The binder covered a broad, largely hydrophobic face of β-strands, together with the loops around its rim, on a DUF4412 domain-containing protein from Acetobacteraceae.

The target sequence was: MSQQSLKVSLRDRAPAALRRAVLATLSAGALGLSGHFGMAHAQDVQATPYVTPRVDVDVTYEATGPDGQAYRQRMRWNAAHWQQRLDMETTGLIMLTDYKAHRLSVIDTRTKTYTVSGAPDAQFAPPGTPAAGHWQRGTQDRVAGQGCTHWTTTDTDGQVGDFCYDDNGVLLSASHNGLEVIKALSYAMTAQGPEIFREPEGFHEAKPIQVDHQ

The starting design, a 71-residue minibinder, was: MKTIEERIEELKKLDKVQIAKALFESFLSGDPNFWDLVEEILKKPNKKLREFVMYVIVFLLINGYGRRKRR

Computed backbone of the complex, before any changes:
Amino acid sequence: MSQQSLKVSLRDRAPAALRRAVLATLSAGALGLSGHFGMAHAQDVQATPYVTPRVDVDVTYEATGPDGQAYRQRMRWNAAHWQQRLDMETTGLIMLTDYKAHRLSVIDTRTKTYTVSGAPDAQFAPPGTPAAGHWQRGTQDRVAGQGCTHWTTTDTDGQVGDFCYDDNGVLLSASHNGLEVIKALSYAMTAQGPEIFREPEGFHEAKPIQVDHQ
Amino acid sequence: MKTIEERIEELKKLDKVQIAKALFESFLSGDPNFWDLVEEILKKPNKKLREFVMYVIVFLLINGYGRRKRR
């Protein structure tokens, strides 16, 4: 099958599959629902999904790599402050993203260091803002006990990615050619206090090693 | 200009935080060869470098980065 946003199957070219899935996240519009609910009549229906969580969440994801290895990350989000924490289970890395401060910190807990750069916000959709691009709304599903709606979008190569977002804008799964690239293992809507989104005390900012030597 | 192979050899010399930062900076700066670099890394037998590329990709997916770059 070759109608995916990825040029090859995940088993053959998993890196390209993940790249295409990432590229397709913010493209295409889709039709809303709500015509069956009397309370929802007369409201504007969103043509694209929300892709940034509107509530505080704590989600553990599993991604499958090209050699079948599983990679787990825990994502925590503060919706009021637009702050994300991503703990990368096997490396001891933590990524803190503060979209209001335009700051990304990559923290190494084993060396107690971190490196700071600007947050990548050129494509950021604030909570409550529908995603840009063209999306097609698909079926509903449940992942990690949470309902979500599948949305498909097409990149410029004609490849199609499939993403399951819940109504709050939380990604619960992404697939290519029916193969899950990432899925949520657990999902909780719980308050995420501001203290977890700061570099820990006792850590030092490291300077990057120069990769451009001649 | 550095070839993709030269860039991979430089990445292999870095620690894990520095590898992640280099890959994020390549992506965020709009490096037109970013995805080719990722593909070549994932073909190579360097397990640690493959792991870090997967973490970067997961970060991009979770944060909704995926819009096609164009003019």

Nothing was measured experimentally; structures and binding effects alike were computed. Each mutant was built on the best design so far, the incumbent, and judged against it.

Made together, p.Val58Tyr and p.Arg68Asn were predicted to compromise binding. The binder's Val58, on helix 4, had rested against target Gln73, while its loop residue Arg68 had touched target Leu23 and hydrogen-bonded to Thr156. The mutant could not be placed reliably. Tyrosine may have crowded the strands, but neither swap could be blamed alone.

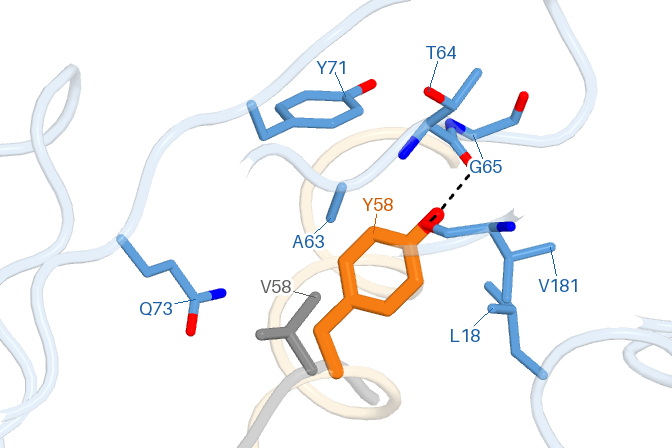
The p.Val58Tyr swap is shown near target Tyr71 and Gln73, with the old side chain gray, the new one orange and target residues blue. Dashes in these pictures mark polar contacts in a single prediction; the text follows the consensus of the predictions, so the two can differ.

The p.Asp36Ser swap seemed to do nothing to predicted binding. Although the binder shifted, neither side chain at this helix 3 position kept a lasting contact with the target.

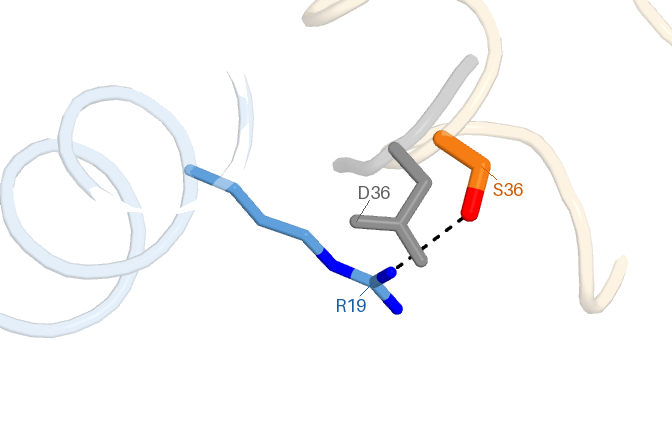
The p.Asp36Ser swap is shown with target Arg19.

Checked in silico, p.Phe24Asn looked like a wash. On helix 2, asparagine met the same target residues as phenylalanine, Met95 and Leu104, suggesting that the ring was dispensable in this background.

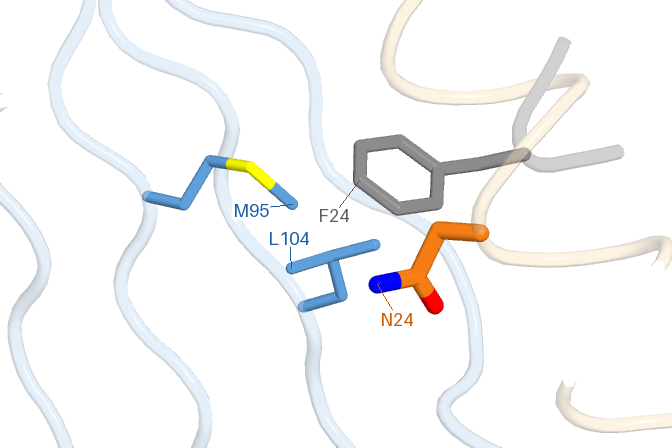
The p.Phe24Asn swap is shown with target Met95 and Leu104.

Computed affinity following p.Met54Phe turned out essentially unchanged. This helix 4 position kept target Gly65 and Pro66 but traded Tyr71 for Ala63, Thr64 and Val181, apparently an even exchange.

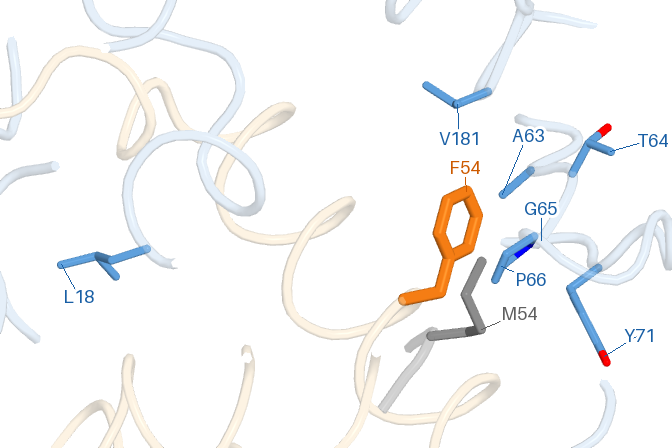
The p.Met54Phe swap is shown with target Ala63 through Pro66, Tyr71 and Val181.

The p.Val17Asp mutant's affinity was estimated to be lower than the incumbent's. Valine on helix 2 had nestled against target Leu93, Val106 and Asp108. No trustworthy pose emerged with aspartate, but a carboxylate would plausibly suffer between hydrophobic side chains and another acid.

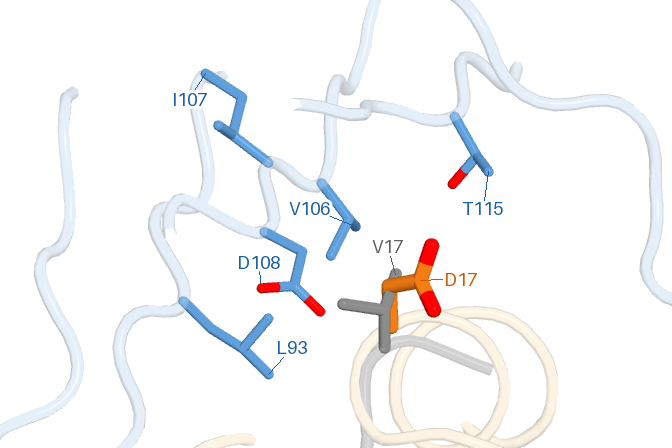
The p.Val17Asp swap is shown with target Leu93, Val106 and Asp108.

The binder was next modified through p.Arg67Phe, and its predicted affinity rose sharply. Arginine, in the C-terminal loop, had leaned on target Leu26. In the shifted pose, phenylalanine lay against target Gly161, Phe163, Ala174, Ser175, His176 and Val181. An uncharged ring probably shielded this patch of strands from water without the cost of burying a charge. This mutant became the incumbent.

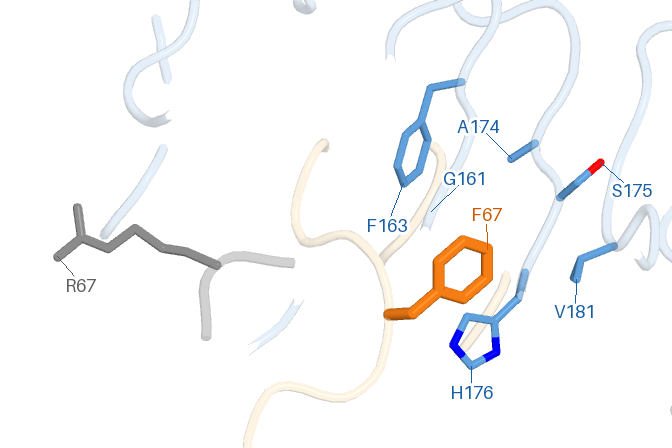
The p.Arg67Phe swap is shown with target Phe163, His176 and Val181, the old binder overlaid on the new pose.

With p.Leu28Asp in place, binding was predicted to improve. This helix 2 position still touched target Pro120, but aspartate added hydrogen bonds to the backbone of target Asp121 and Ala122. Exposed loop amides are good partners for a carboxylate, and these apparently outweighed repulsion from the Asp121 side chain. The swap was carried forward.

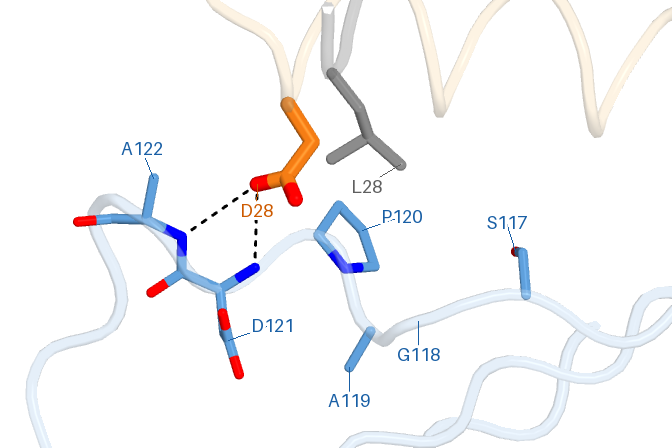
The p.Leu28Asp swap is shown with target Pro120, Asp121 and Ala122.

The pairing of p.Asp15Thr and p.Phe27Val seemed to hurt modelled binding. Binder position 15 had no stable contact either way. The binder's Phe27 had only grazed target Pro120 and Gln123, whereas valine settled against Pro120. Next door, binder Asp28 lost its hydrogen bonds to the target backbone, a possible cause that could not be assigned to either swap.

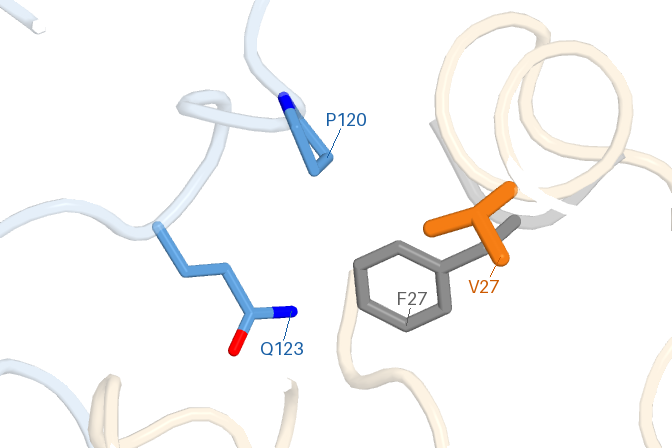
The p.Phe27Val swap is shown with target Pro120 and Gln123.

In silico, p.Phe24Tyr with p.Ile62Phe looked like a severe downgrade. Binder position 24 kept target Leu104 but exchanged Met95 for Pro120. On helix 4, Ile62 had fitted among target Tyr61, Met75 and Ile182, of which phenylalanine retained only Met75. Both larger side chains thus gave up hydrophobic partners, suggesting a poorer fit, though their effects were not separated.

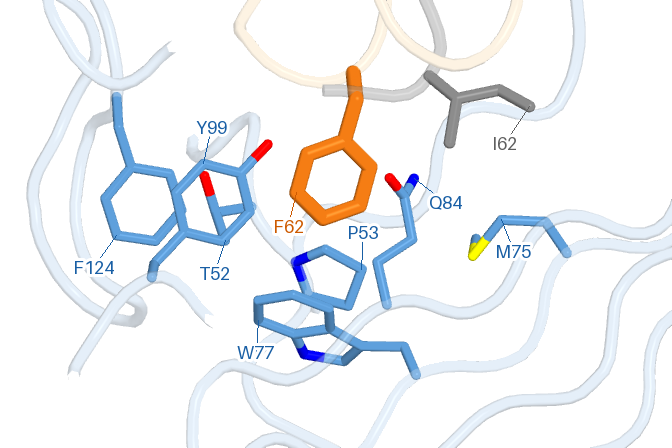
The p.Ile62Phe swap is shown with target Met75, Trp77 and Gln84.

Predicted affinity after p.Phe59Thr came out lower. The ring on helix 4 had spanned target Leu86, Met95 and Pro120. As the pose moved, threonine kept only Leu86 and hydrogen-bonded to target Gln73, which probably did not repay the lost hydrophobic burial.

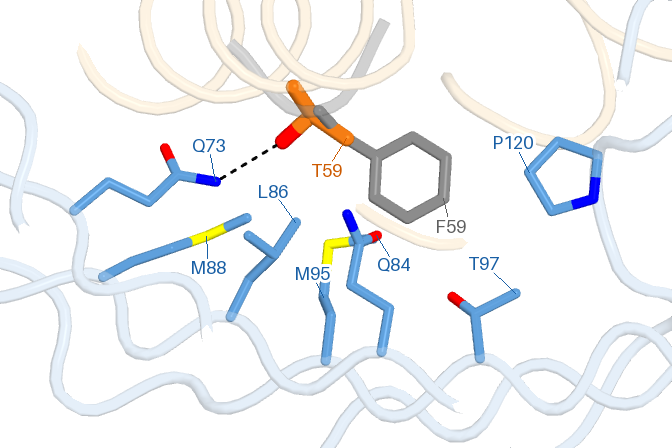
The p.Phe59Thr swap is shown with target Gln73, Leu86, Met95 and Pro120.

The mutant combining p.Phe52Val and p.Tyr55Asp was estimated to bind more tightly than the incumbent. On helix 4, Phe52 had lain against target Leu93, while valine merely brushed it and Thr91. At binder position 55, aspartate let go of target Tyr71 and Gln73, stayed against Met88 and Thr91, and hydrogen-bonded to Thr91 instead of Thr90. Binder Lys16 also gained a salt bridge to target Asp108. Smaller side chains may have let the binder seat better, but the credit belonged to the pair, and both were kept.

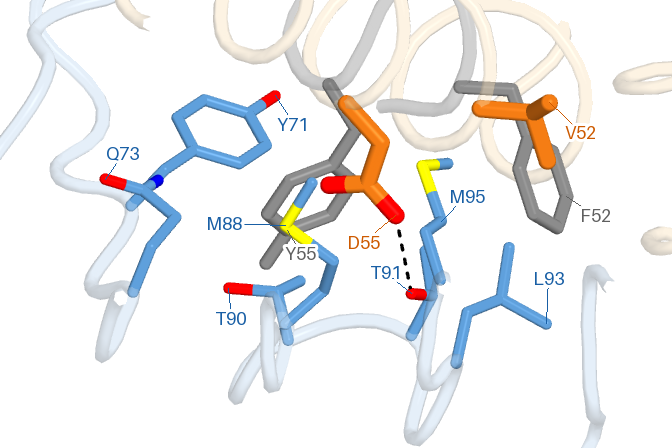
The p.Tyr55Asp and p.Phe52Val swaps are shown with target Met88, Thr90, Thr91 and Leu93.

When the binder was altered through p.Leu61Trp and p.Gly64Gln, its computed affinity held steady. Tryptophan on helix 4 kept leucine's contact with target Val181 and added His176 and Ile182. In the following loop, glycine had skimmed target Val51 and Tyr165; glutamine pressed against Val51 and Phe163 and hydrogen-bonded to Tyr165. However, the pose moved, costing binder Lys16 its salt bridge and binder Asp28 its bond to target Asp121, which perhaps cancelled the gains. Neither swap was kept.

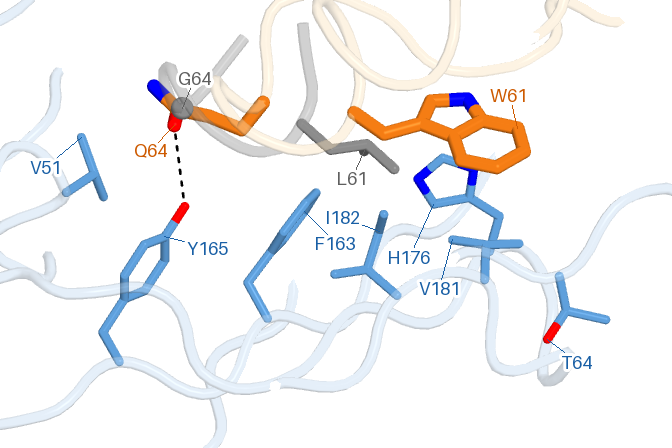
The p.Leu61Trp and p.Gly64Gln swaps are shown with target Val51, Tyr165, His176 and Val181.

Making p.Arg70Asn was expected to leave binding untouched. Arginine in the binder's tail had lain along target Asp155 and Thr156. Asparagine touched only Thr156 but hydrogen-bonded to it, seemingly an equivalent arrangement.

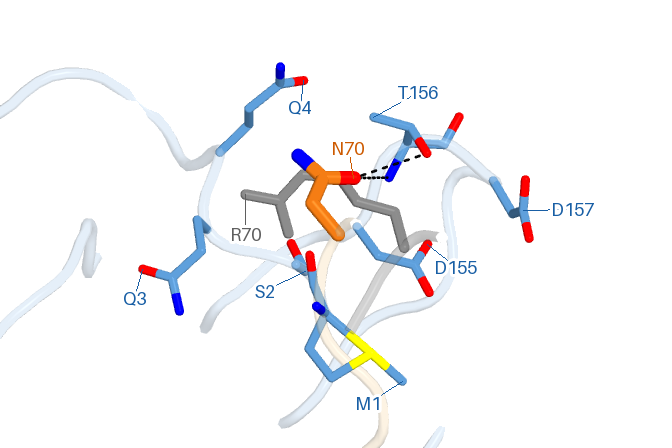
The p.Arg70Asn swap is shown with target Asp155 and Thr156.

The p.Lys2Ile swap appeared to make no difference to predicted binding. Lysine near the binder's N terminus had touched target Asp212, whereas isoleucine found no regular partner.

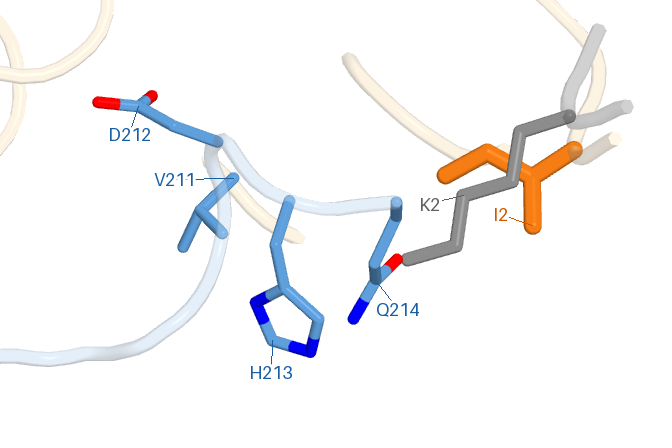
The p.Lys2Ile swap is shown with target Asp212.

Examined computationally, p.Lys21Arg looked like an even trade. Arginine on helix 2 stayed against target Thr115 and reached Pro208, but lacked lysine's hydrogen bond to the backbone of target Val116.

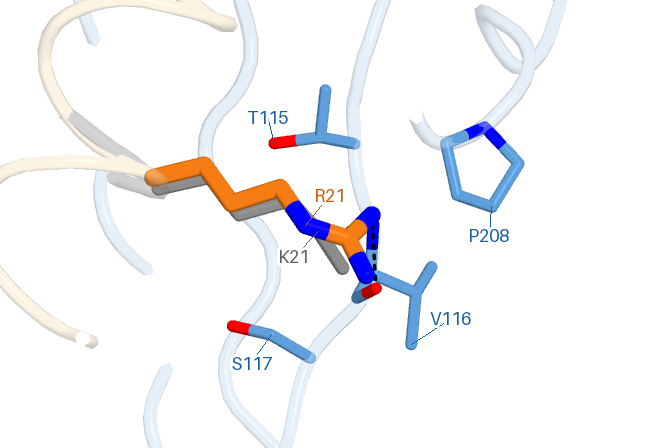
The p.Lys21Arg swap is shown with target Thr115, Val116 and Pro208.

Modelled affinity following p.Lys2Thr was about the same. Threonine, like isoleucine, dropped the contact with target Asp212, suggesting that it had contributed little.

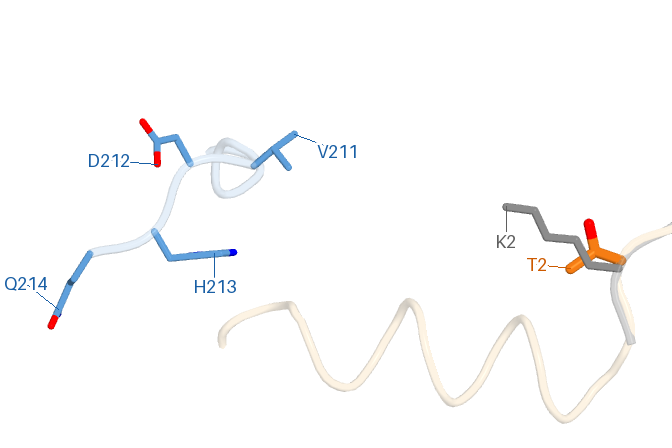
The p.Lys2Thr swap is shown with target Asp212.

The best design overall carried p.Leu28Asp, p.Phe52Val, p.Tyr55Asp and p.Arg67Phe. It had a confidently modelled interface and was predicted to bind far better than the start.

Its sequence was: MKTIEERIEELKKLDKVQIAKALFESFDSGDPNFWDLVEEILKKPNKKLREVVMDVIVFLLINGYGFRKRR

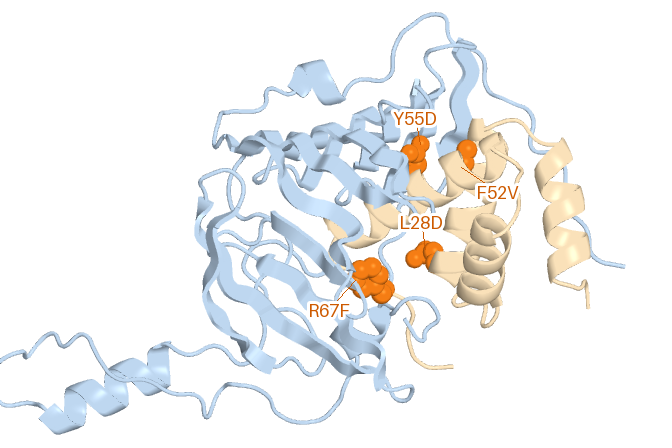
The whole final complex is shown with the target pale blue, the binder pale orange and side chains differing from the start as orange spheres.

Against this target, the predictions favored hydrophobic side chains over the strands and polar partners for the loops. The clearest preferences were phenylalanine at binder position 67, against the target patch around Phe163 and His176, and aspartate at 28, facing the backbone of target Asp121 and Ala122. They also favored keeping a small hydrophobe at binder position 17 and a large one at 59, and pairing valine at 52 with aspartate at 55 beside target Thr91. Binder positions 2, 21, 36, 54 and 70 tolerated the swaps tried, as did 24 with asparagine. The predictions argued against an acid at 17, a small polar residue at 59 and, less certainly because these came in paired swaps, valine at 27 or aromatic bulk in place of the binder's branched Val58 and Ile62.